# An antibody Fv against a DUF4177 domain-containing protein

The binder covers an exposed loop and the adjoining strand of a DUF4177 domain-containing protein from Alteromonadales, a surface of hydrophobic side chains, open backbone groups and a few charges. All structures and binding effects here are model predictions, and experiments might show otherwise.

Target: MSKKIWNVKFIAGNPEIFTAVKIADKSPFTRAAANEAFENLASKGWRVWVEHVDTGERIAESSAEKQYSTQ

Starting Fv: VH: QVQLVESGGGVVQPGRSLRLSCAASGFTISDYNMHWVRQTPDRGLEWVAIIMYEGDEKFYADSVKGRFTISRDNYKNTLYLQMNSLRAEDTAVYFCARTSGKRKKNRGFEYWGQGTLVTVSS VL: DIQMTQSPSTLSASVGDRVTITCRASQSVRSYLAWYQQKPGKAPKLLIYKASNLHTGVPSRFSGSGSGTEFTLTISGLQPDDFVTYYCLQRLLLYTFGQGTKVEIK

This is the structural model for those sequences.
């Protein structure tokens, strides 16, 4: 099975107050788990992407307009 | 009157630590997101860190992650910046700053202290 | 990270001139951009918030415009106190200042 080398990152916060990049809980993931976490966040309309823990290579990125969590 | 007063700056050797304080008056710091911003001697302003009023969540500029820790003591109404593993490029005037409004409105940094100088030299 | 680039780095002008300072973002910051003025030895002072809104007490000769990746600060009728340094700040994703523009007397 694949190594856990993929971070799932997303933009969180309220732009009227403060926004930042957050890492999904349980990062890093295997590729399959990262894709599942990515699809879950992307389906909710969040700006999310999957990137390699060492290189920053992005293998997935949502096309959704910027939506921010309201926490 | 909103007032911010930084202290704790000084001259230190590389690799050492320093803690900055920012005493706040005229407002309660736990109601606001509080920030550190620095200005280097040979260039301009760089945002350093935030501590959020809700939940004490913290975020840092990449240049200081893992070395600096922002914190506050709500009883003393004081913000802190713990700076570890100091480097020459950390030499700067350090300001604490507050946003223009509580919670819902952030027009940028409206209130600043006078700054405290940190010099890191070998 | 969102990078902010100001131009020019230094600007020479005379009292009464109209000047424009430009700030460019590496990606859209929508309208979440502010302008600051800083006099030597002092903390920065907020001039413009959310690209075009004048902060309380700031003279009307200052104005801001733009959205997305390109923003301008315009000073119409420079006064002696305006020959100082100006910074833009993006605040959509974390905080990034531009490198500054020094306005000097010609």
């Amino acid at each position: 099975m694949s190594k856990k080398i993929w971070n799932v990152k997303f933009i969180a916060g309220n732009p009227e107050i403060f926004t930042a990049v957050k890492i999904a809980d349980k990062s890093p993931f295997t590729r399959a788990a990262a894709n599942e976490a990515f699809e879950n966040l992307a389906s909710k309309g969040w700006r999310v992407w999957v990137e390699h823990v060492d290189t920053g290579e992005r293998i997935a990125e949502s096309s959704a307009e910027k939506q921010y969590s309201t926490q | 009157q909103v007032q911010l007063v930084e202290s704790g700056g000084g001259v230190v050797q590389p690799g050492r630590s320093l803690r900055l304080s920012c005493a706040a008056s005229g407002f309660t710091i736990s109601d606001y997101n509080m920030h550190w911003v620095r200005q280097t001697p040979d260039r301009g302003l760089e945002w350093v860190a935030i501590i959020m009023y809700e939940g004490d969540e913290k975020f840092y500029a990449d240049s200081v992650k893992g070395r600096f820790t922002i914190s506050r003591d709500n009883y003393k109404n004081t913000l802190y910046l713990q700076m570890n593993s100091l480097r020459a490029e950390d030499t700067a005037v350090y300001f604490c700053a507050r946003t223009s409004g509580k919670r819902k409105k952030n027009r940028g940094f409206e209130y600043w202290g006078q700054g405290t100088l940190v010099t890191v030299s070998s | 990270d969102i990078q902010m680039t100001q131009s020019p780095s230094t600007l020479s002008a005379s009292v009464g001139d109209r000047v424009t300072i430009t700030c460019r973002a590496s990606q859209s910051v929508r309208s979440y951009l502010a302008w600051y003025q800083q006099k030597p030895g002092k903390a920065p002072k907020l001039l413009i918030y959310k690209a075009s809104n004048l902060h309380t007490g700031v003279p009307s000769r200052f104005s801001g415009s733009g959205s997305g990746t390109e923003f301008t600060l315009t000073i119409s009728g420079l006064q002696p106190d305006d020959f100082v340094t100006y910074y833009c700040l993006q605040r959509l994703l974390l905080y990034t200042f531009g490198q500054g523009t020094k306005v000097e007397i010609k």

Heavy- and light-chain residues carry the prefixes H: and L:, while target residues have none. Numbering is sequential along each chain, not by an antibody scheme. Each variant is compared with the parent sequence, the best design so far.

Initially, H:Ile50, H:Met52, H:Phe59, L:Leu94 and L:Tyr95 surround Phe18, and CDR-L3 hydrogen-bonds to Thr19. Salt bridges join L:Lys50 to Glu16 and H:Glu57 to Lys22.

## H:R103Y/H:K105F/L:R91H

In CDR-H3, H:Arg103 grazes Ile17 and H:Lys105 grazes Glu16, while L:Arg91 in CDR-L3 hydrogen-bonds to the backbone of Pro15 and Glu16. Replacing all three is predicted to be severely damaging. No reliable pose emerges, and no single substitution can be blamed.

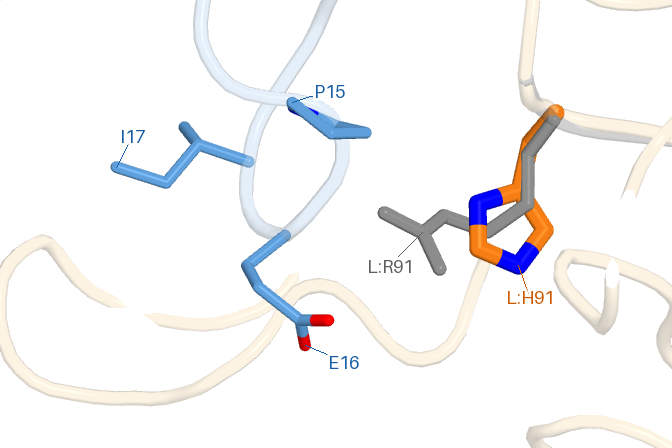
L:R91H, laid onto the parent pose near Pro15, Glu16 and Ile17, with the old side chain gray, the new one orange and target residues blue. Dashes in these pictures mark polar contacts in a single prediction; only those that persist from model to model count as bonds in the text.

## L:R91I

Isoleucine's side chain cannot make the hydrogen bonds of L:Arg91. The substitution is predicted to be tolerated, but brings no gain and is not kept. L:Ile91 only brushes Pro15; new packing by neighbors on Pro15 and Glu16 may compensate.

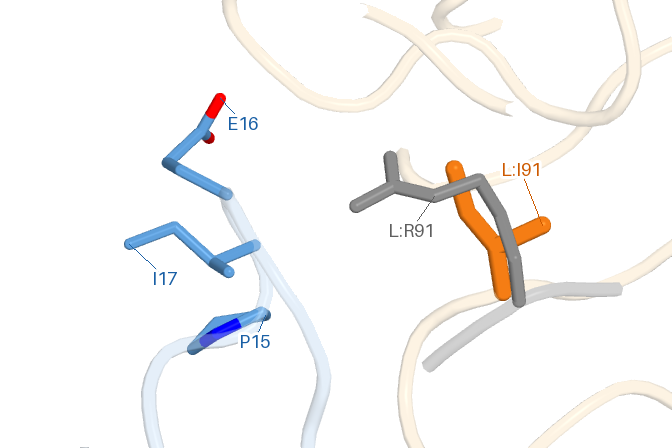
L:R91I beside Pro15, Glu16 and Ile17.

## L:R91F

An aromatic ring now replaces the same hydrogen-bonding arginine. This variant ranks better and becomes the parent sequence. The ring hardly reaches Pro15, so the benefit may be indirect: H:Ser100 and H:Asn106 gain hydrogen bonds to the backbone of Ile17 and Pro15, respectively.

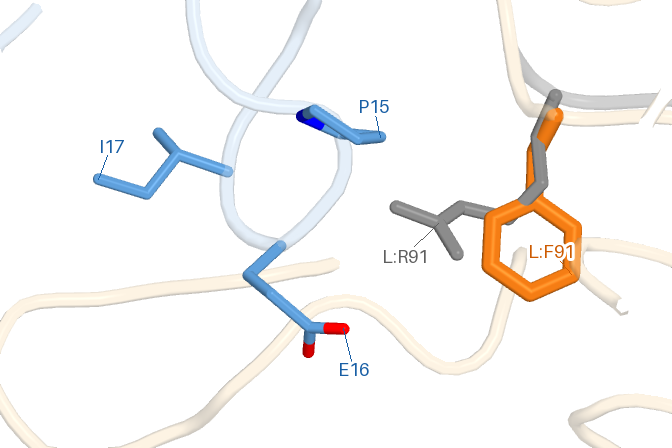
L:R91F beside Pro15, Glu16 and Ile17.

## L:L94F

L:Leu94 lies against Phe18 and Ala20 and pairs its backbone with Thr19. Phenylalanine gives a predicted gain and is carried forward. It preserves these contacts and adds Val21, probably covering the hydrophobic strand more fully.

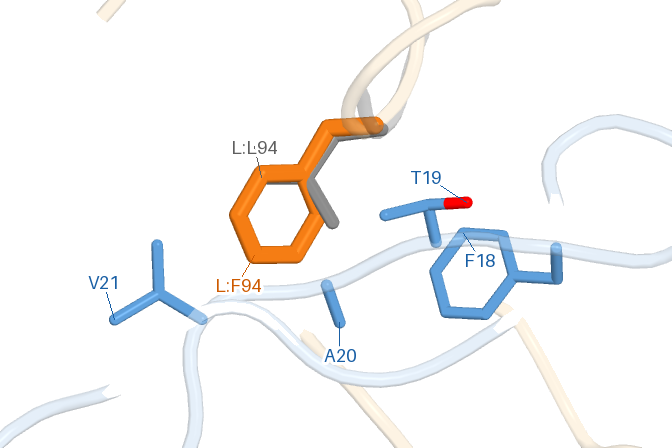
L:L94F along Phe18, Thr19, Ala20 and Val21.

## L:R30Y

L:Arg30, in CDR-L1, makes only glancing contact with Pro15. Tyrosine ranks about level, and the parent sequence stands. The ring merely skims Glu65, apparently exchanging one marginal contact for another.

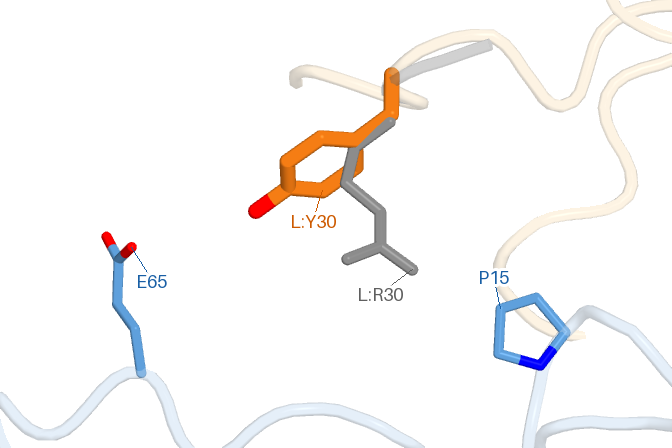
L:R30Y with Pro15 and Glu65.

## L:L93G

L:Leu93 rests on Ile11, Thr19, Ala20 and Val21. Removing its side chain is predicted to be damaging. Glycine retains little contact, the pose moves, and H:Glu57 and H:Phe59 release Lys22, suggesting that leucine supports this orientation.

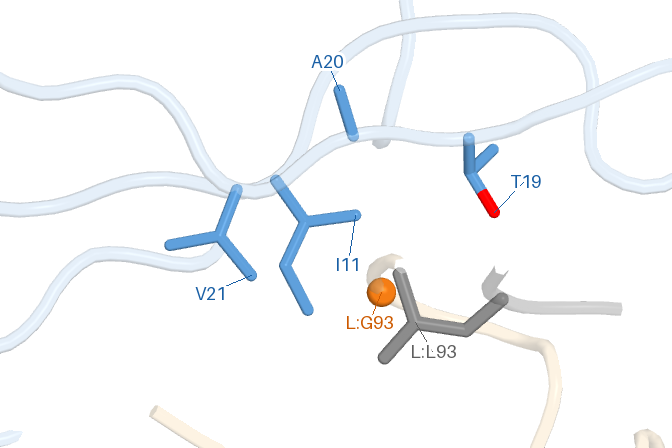
L:L93G near Ile11, Thr19, Ala20 and Val21.

## L:F94G

L:Phe94 covers Phe18, Ala20 and Val21 and bonds to the Thr19 backbone. Glycine brings a large predicted loss. The binder shifts, leaving this position just brushing Asn14. The side chain probably holds the backbone pairing in place.

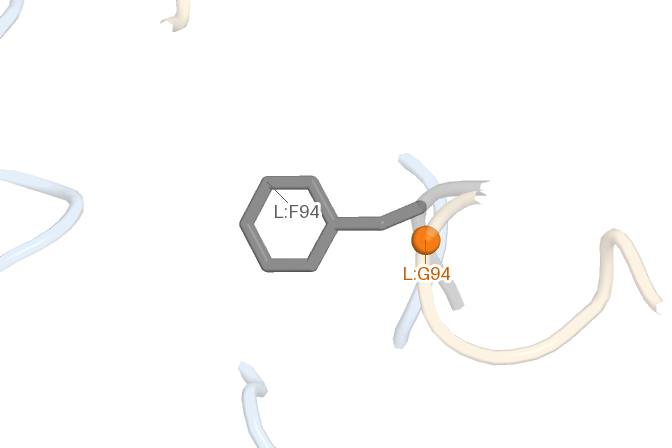
L:F94G, with the old binder laid onto the new pose and no target residue close enough to draw.

## H:K105N/L:V29I/L:L93G

H:Lys105 packs against Glu16, L:Val29 has no stable target contact, and L:Leu93 sits on Ile11 and the strand. The combination ranks worse. H:Asn105 pairs its backbone with Glu16 and L:Asp1 gains a salt bridge to Lys9, while L:Ile29 remains out of contact. The leucine packing and Lys22 contacts again disappear, which may outweigh the additions.

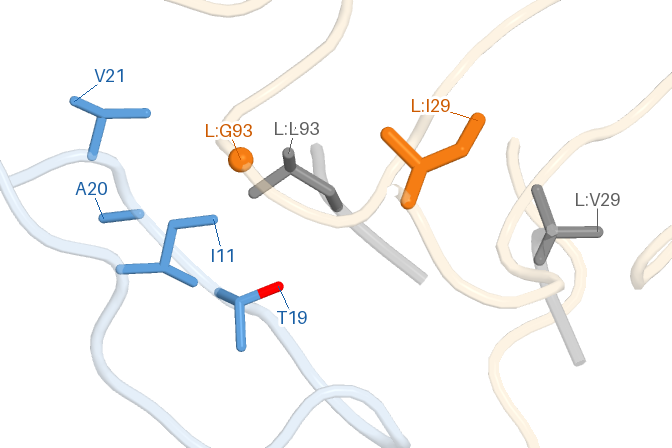
L:L93G and L:V29I, with Ile11, Thr19, Ala20 and Val21.

## L:K50S

L:Lys50, in CDR-L2, forms a salt bridge with Glu16. Serine is predicted to be highly damaging, and no dependable pose is found. Short and neutral, it cannot replace a charge pair that seems to anchor the loop in this parent.

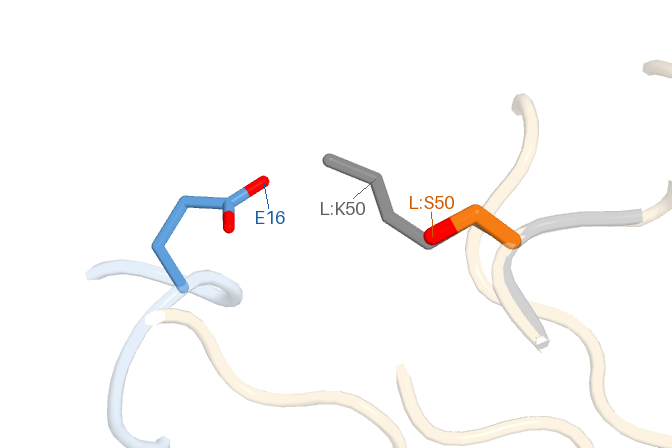
L:K50S laid onto the parent pose beside Glu16.

## L:L93M

Methionine replaces the branched L:Leu93 against Ile11, Thr19, Ala20 and Val21. The variant ranks far worse. Only the Ala20 contact is lost, too little to explain so large a drop.

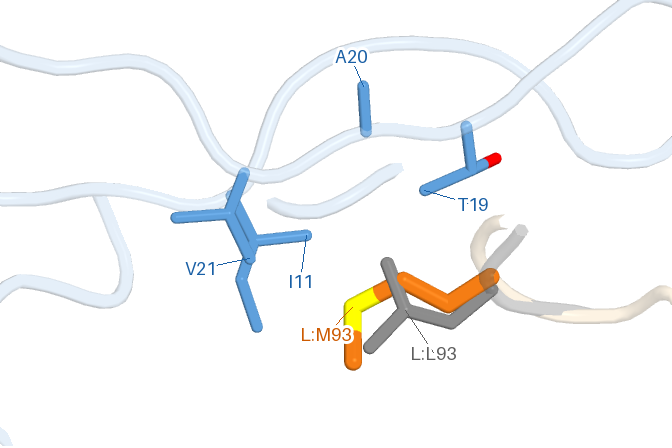
L:L93M with Ile11, Thr19, Ala20 and Val21.

## L:R30Y/L:L92I/L:L93G

L:Arg30 grazes Pro15, L:Leu92 packs on Pro15 and bonds through its backbone to Thr19, and L:Leu93 covers Ile11 and the strand. Together the substitutions are predicted to be advantageous, and all enter the parent sequence.

L:Tyr30 now lies against Ser63, Ala64, Glu65 and Tyr68 and hydrogen-bonds to the Ser63 backbone. L:Ile92 keeps the Thr19 bond and reaches Ile11 and Tyr68. L:Ser26 engages Arg58, and L:Gln27 engages Arg47 and Trp49, although the Lys22 salt bridge and the contacts of L:Tyr32 with Glu16 are lost. Neither L:R30Y nor L:L93G helps alone, so the effect appears cooperative: glycine may make room for CDR-L1 to settle on a second patch.

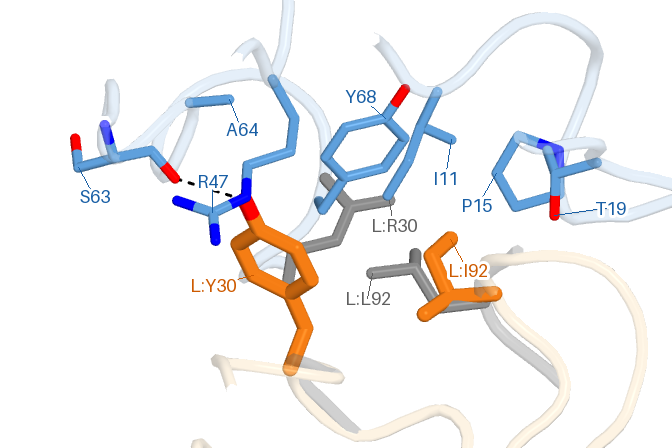
L:L92I and L:R30Y, with the old binder laid onto the new pose, near Ile11, Thr19, Ser63 and Tyr68.

## L:F91R/L:I92L

L:Phe91 now only skims Thr19, while L:Ile92 packs on Ile11, Thr19 and Tyr68. Restoring both starting residues yields a predicted gain and a new parent sequence. L:Arg91 hydrogen-bonds to the Pro15 backbone and, through its own backbone, to Thr19. L:Leu92 retains Ile11, Tyr68 and the Thr19 bond. Arginine may suit the new arrangement better, but its contribution is not isolated.

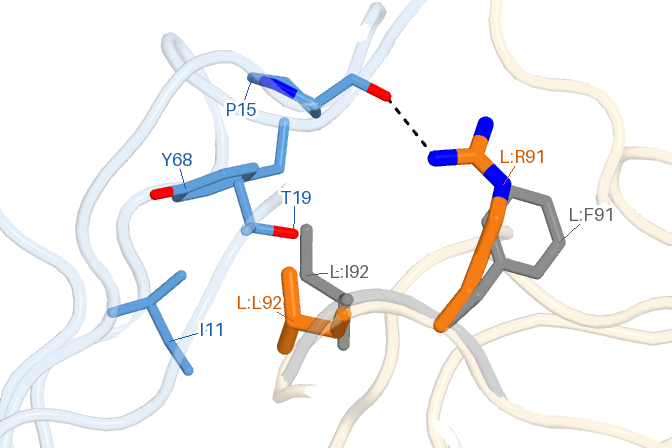
L:I92L and L:F91R with Ile11, Pro15, Thr19 and Tyr68.

## H:F59W/L:Y30K/L:F94Y

H:Phe59, in CDR-H2, and L:Phe94 both cover Phe18 and Ala20, and L:Tyr30 spans Arg47, Ser63 to Glu65, and Tyr68. This variant ranks much worse. H:Trp59 adds Lys22 and L:Tyr94 adds a hydrogen bond to the Val21 backbone, but L:Lys30 keeps only Glu65. Losing the second patch is the likeliest cause.

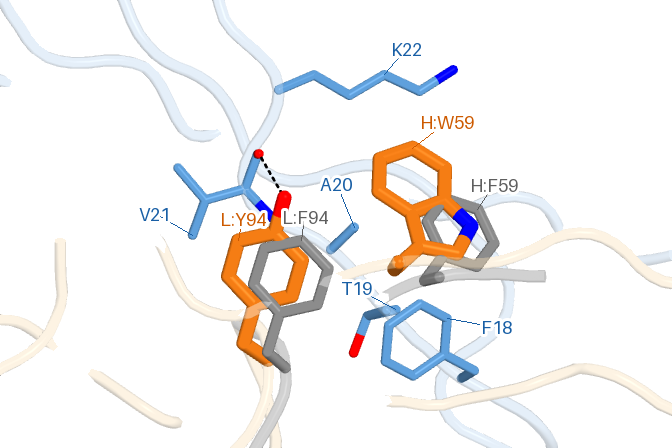
L:F94Y and H:F59W along Phe18 to Lys22.

## L:Y32R/L:G93V

L:Tyr32, in CDR-L1, packs on Pro15 and Tyr68, whereas L:Gly93 scarcely meets the target. The predicted loss is large. L:Arg32 bonds to the Pro15 backbone but leaves Tyr68, and L:Val93 packs on Ile11 and Val21. The Lys22 salt bridge returns, while light-chain contacts with Trp49, Ser63 and Thr19 are lost. Either substitution could be unseating the light chain.

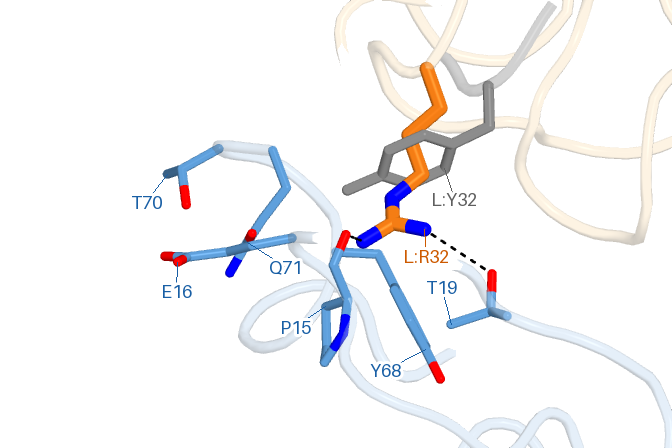
L:Y32R with Pro15, Glu16, Tyr68 and neighboring target residues.

## L:Y30L

Leucine replaces L:Tyr30, which spreads across the second patch and bonds to Ser63. This single substitution is predicted to be strongly damaging. Leucine keeps Glu65 and Tyr68 but loses Arg47, Ser63 and Ala64, and L:Tyr32 leaves Tyr68. Hydrophobicity alone seems insufficient without the ring's reach and hydroxyl.

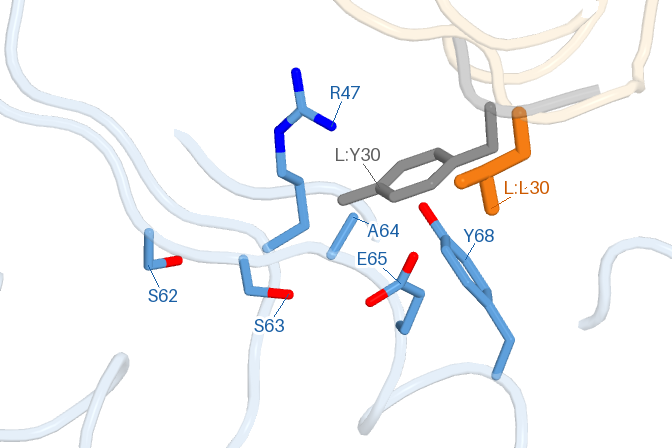
L:Y30L with Arg47, Ser63, Ala64, Glu65 and Tyr68.

## L:Y30L/L:L92Y

The same exchange of L:Tyr30 accompanies a change at L:Leu92, which packs on Ile11 and Tyr68. The pair ranks far worse. L:Tyr92 reaches Arg47 and Gln67 but abandons Tyr68, and L:Leu30 holds only Glu65. A ring at L:92 apparently cannot stand in for one at L:30.

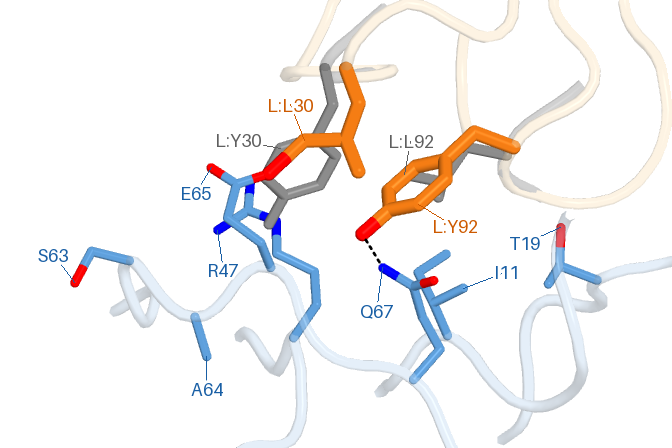
L:L92Y and L:Y30L with Ile11, Arg47, Glu65 and Gln67.

## H:N106V/L:Y30K

H:Asn106 hydrogen-bonds to the backbone of Glu16 and Ile17, and L:Tyr30 occupies the second patch. Substituting both produces a heavy predicted loss. The pose shifts, H:Val106 keeps the Glu16 bond but loses that to Ile17, and L:Lys30 only grazes Glu65 and Lys66. Both sites probably suffer, in unknown proportion.

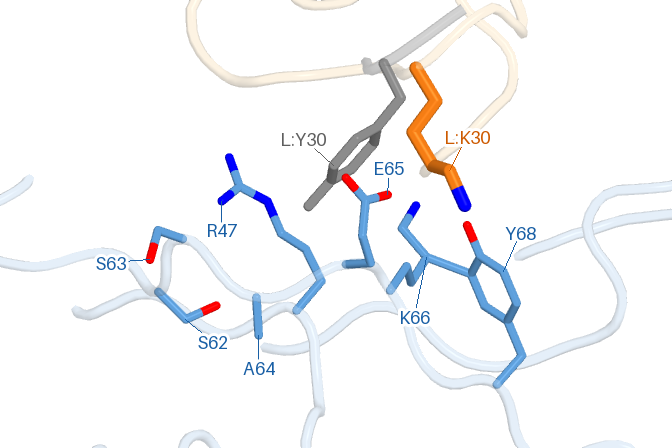
L:Y30K with Arg47, Ser63, Glu65, Lys66 and Tyr68.

## L:K50Q/L:Y95M

L:Lys50 by now only brushes Glu16 and Thr70, and L:Tyr95 in CDR-L3 packs on Phe18. The combination is predicted to be damaging. L:Gln50 makes no lasting contact, while L:Met95 still meets Phe18. Losing either the charge near Glu16 or the aromatic packing could account for this.

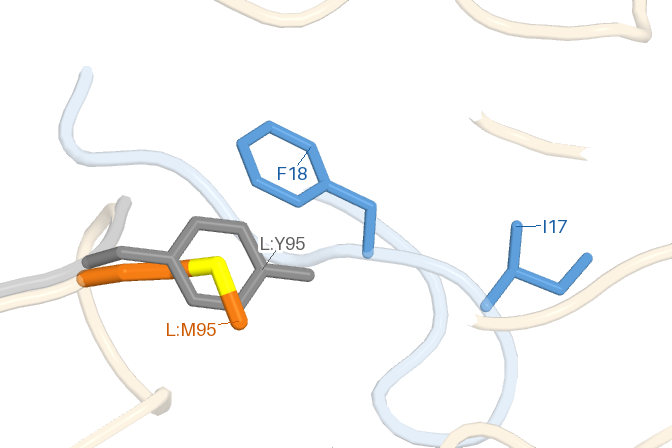
L:Y95M beside Ile17 and Phe18.

## The final design

The best design is the parent sequence established by L:F91R/L:I92L. It differs from the start by L:R30Y/L:L93G/L:L94F, ranks far better, and has a confidently predicted interface.

Final Fv: VH: QVQLVESGGGVVQPGRSLRLSCAASGFTISDYNMHWVRQTPDRGLEWVAIIMYEGDEKFYADSVKGRFTISRDNYKNTLYLQMNSLRAEDTAVYFCARTSGKRKKNRGFEYWGQGTLVTVSS VL: DIQMTQSPSTLSASVGDRVTITCRASQSVYSYLAWYQQKPGKAPKLLIYKASNLHTGVPSRFSGSGSGTEFTLTISGLQPDDFVTYYCLQRLGFYTFGQGTKVEIK

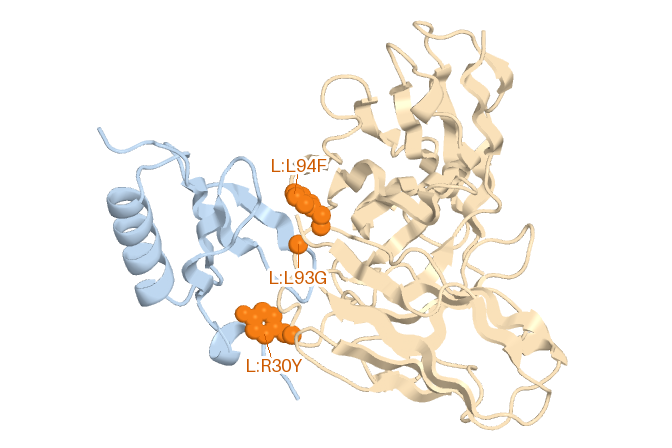
The final complex, with the target pale blue, the binder pale orange and side chains that differ from the start as orange spheres.

## What the target favors

The predictions favor a hydrophobic enclosure for Phe18, built from H:Ile50, H:Met52, H:Phe59, L:Tyr95 and especially L:Phe94, which extends to Ala20 and Val21. Backbone hydrogen bonds from CDR-L3 hold Thr19, while L:Arg91, H:Ser100 and H:Asn106 supply polar partners for the Pro15 to Ile17 backbone. A positive charge at L:50, near Glu16, is worth retaining.

On the second patch, they favor tyrosine at L:30, with L:Tyr32 and an aliphatic L:92 against Tyr68. Glycine at L:93 is favored only in that setting; otherwise leucine fares best. Substitutions to avoid are glycine at L:94, serine at L:50, methionine at L:93, and leucine or probably lysine at L:30 once the second patch is engaged.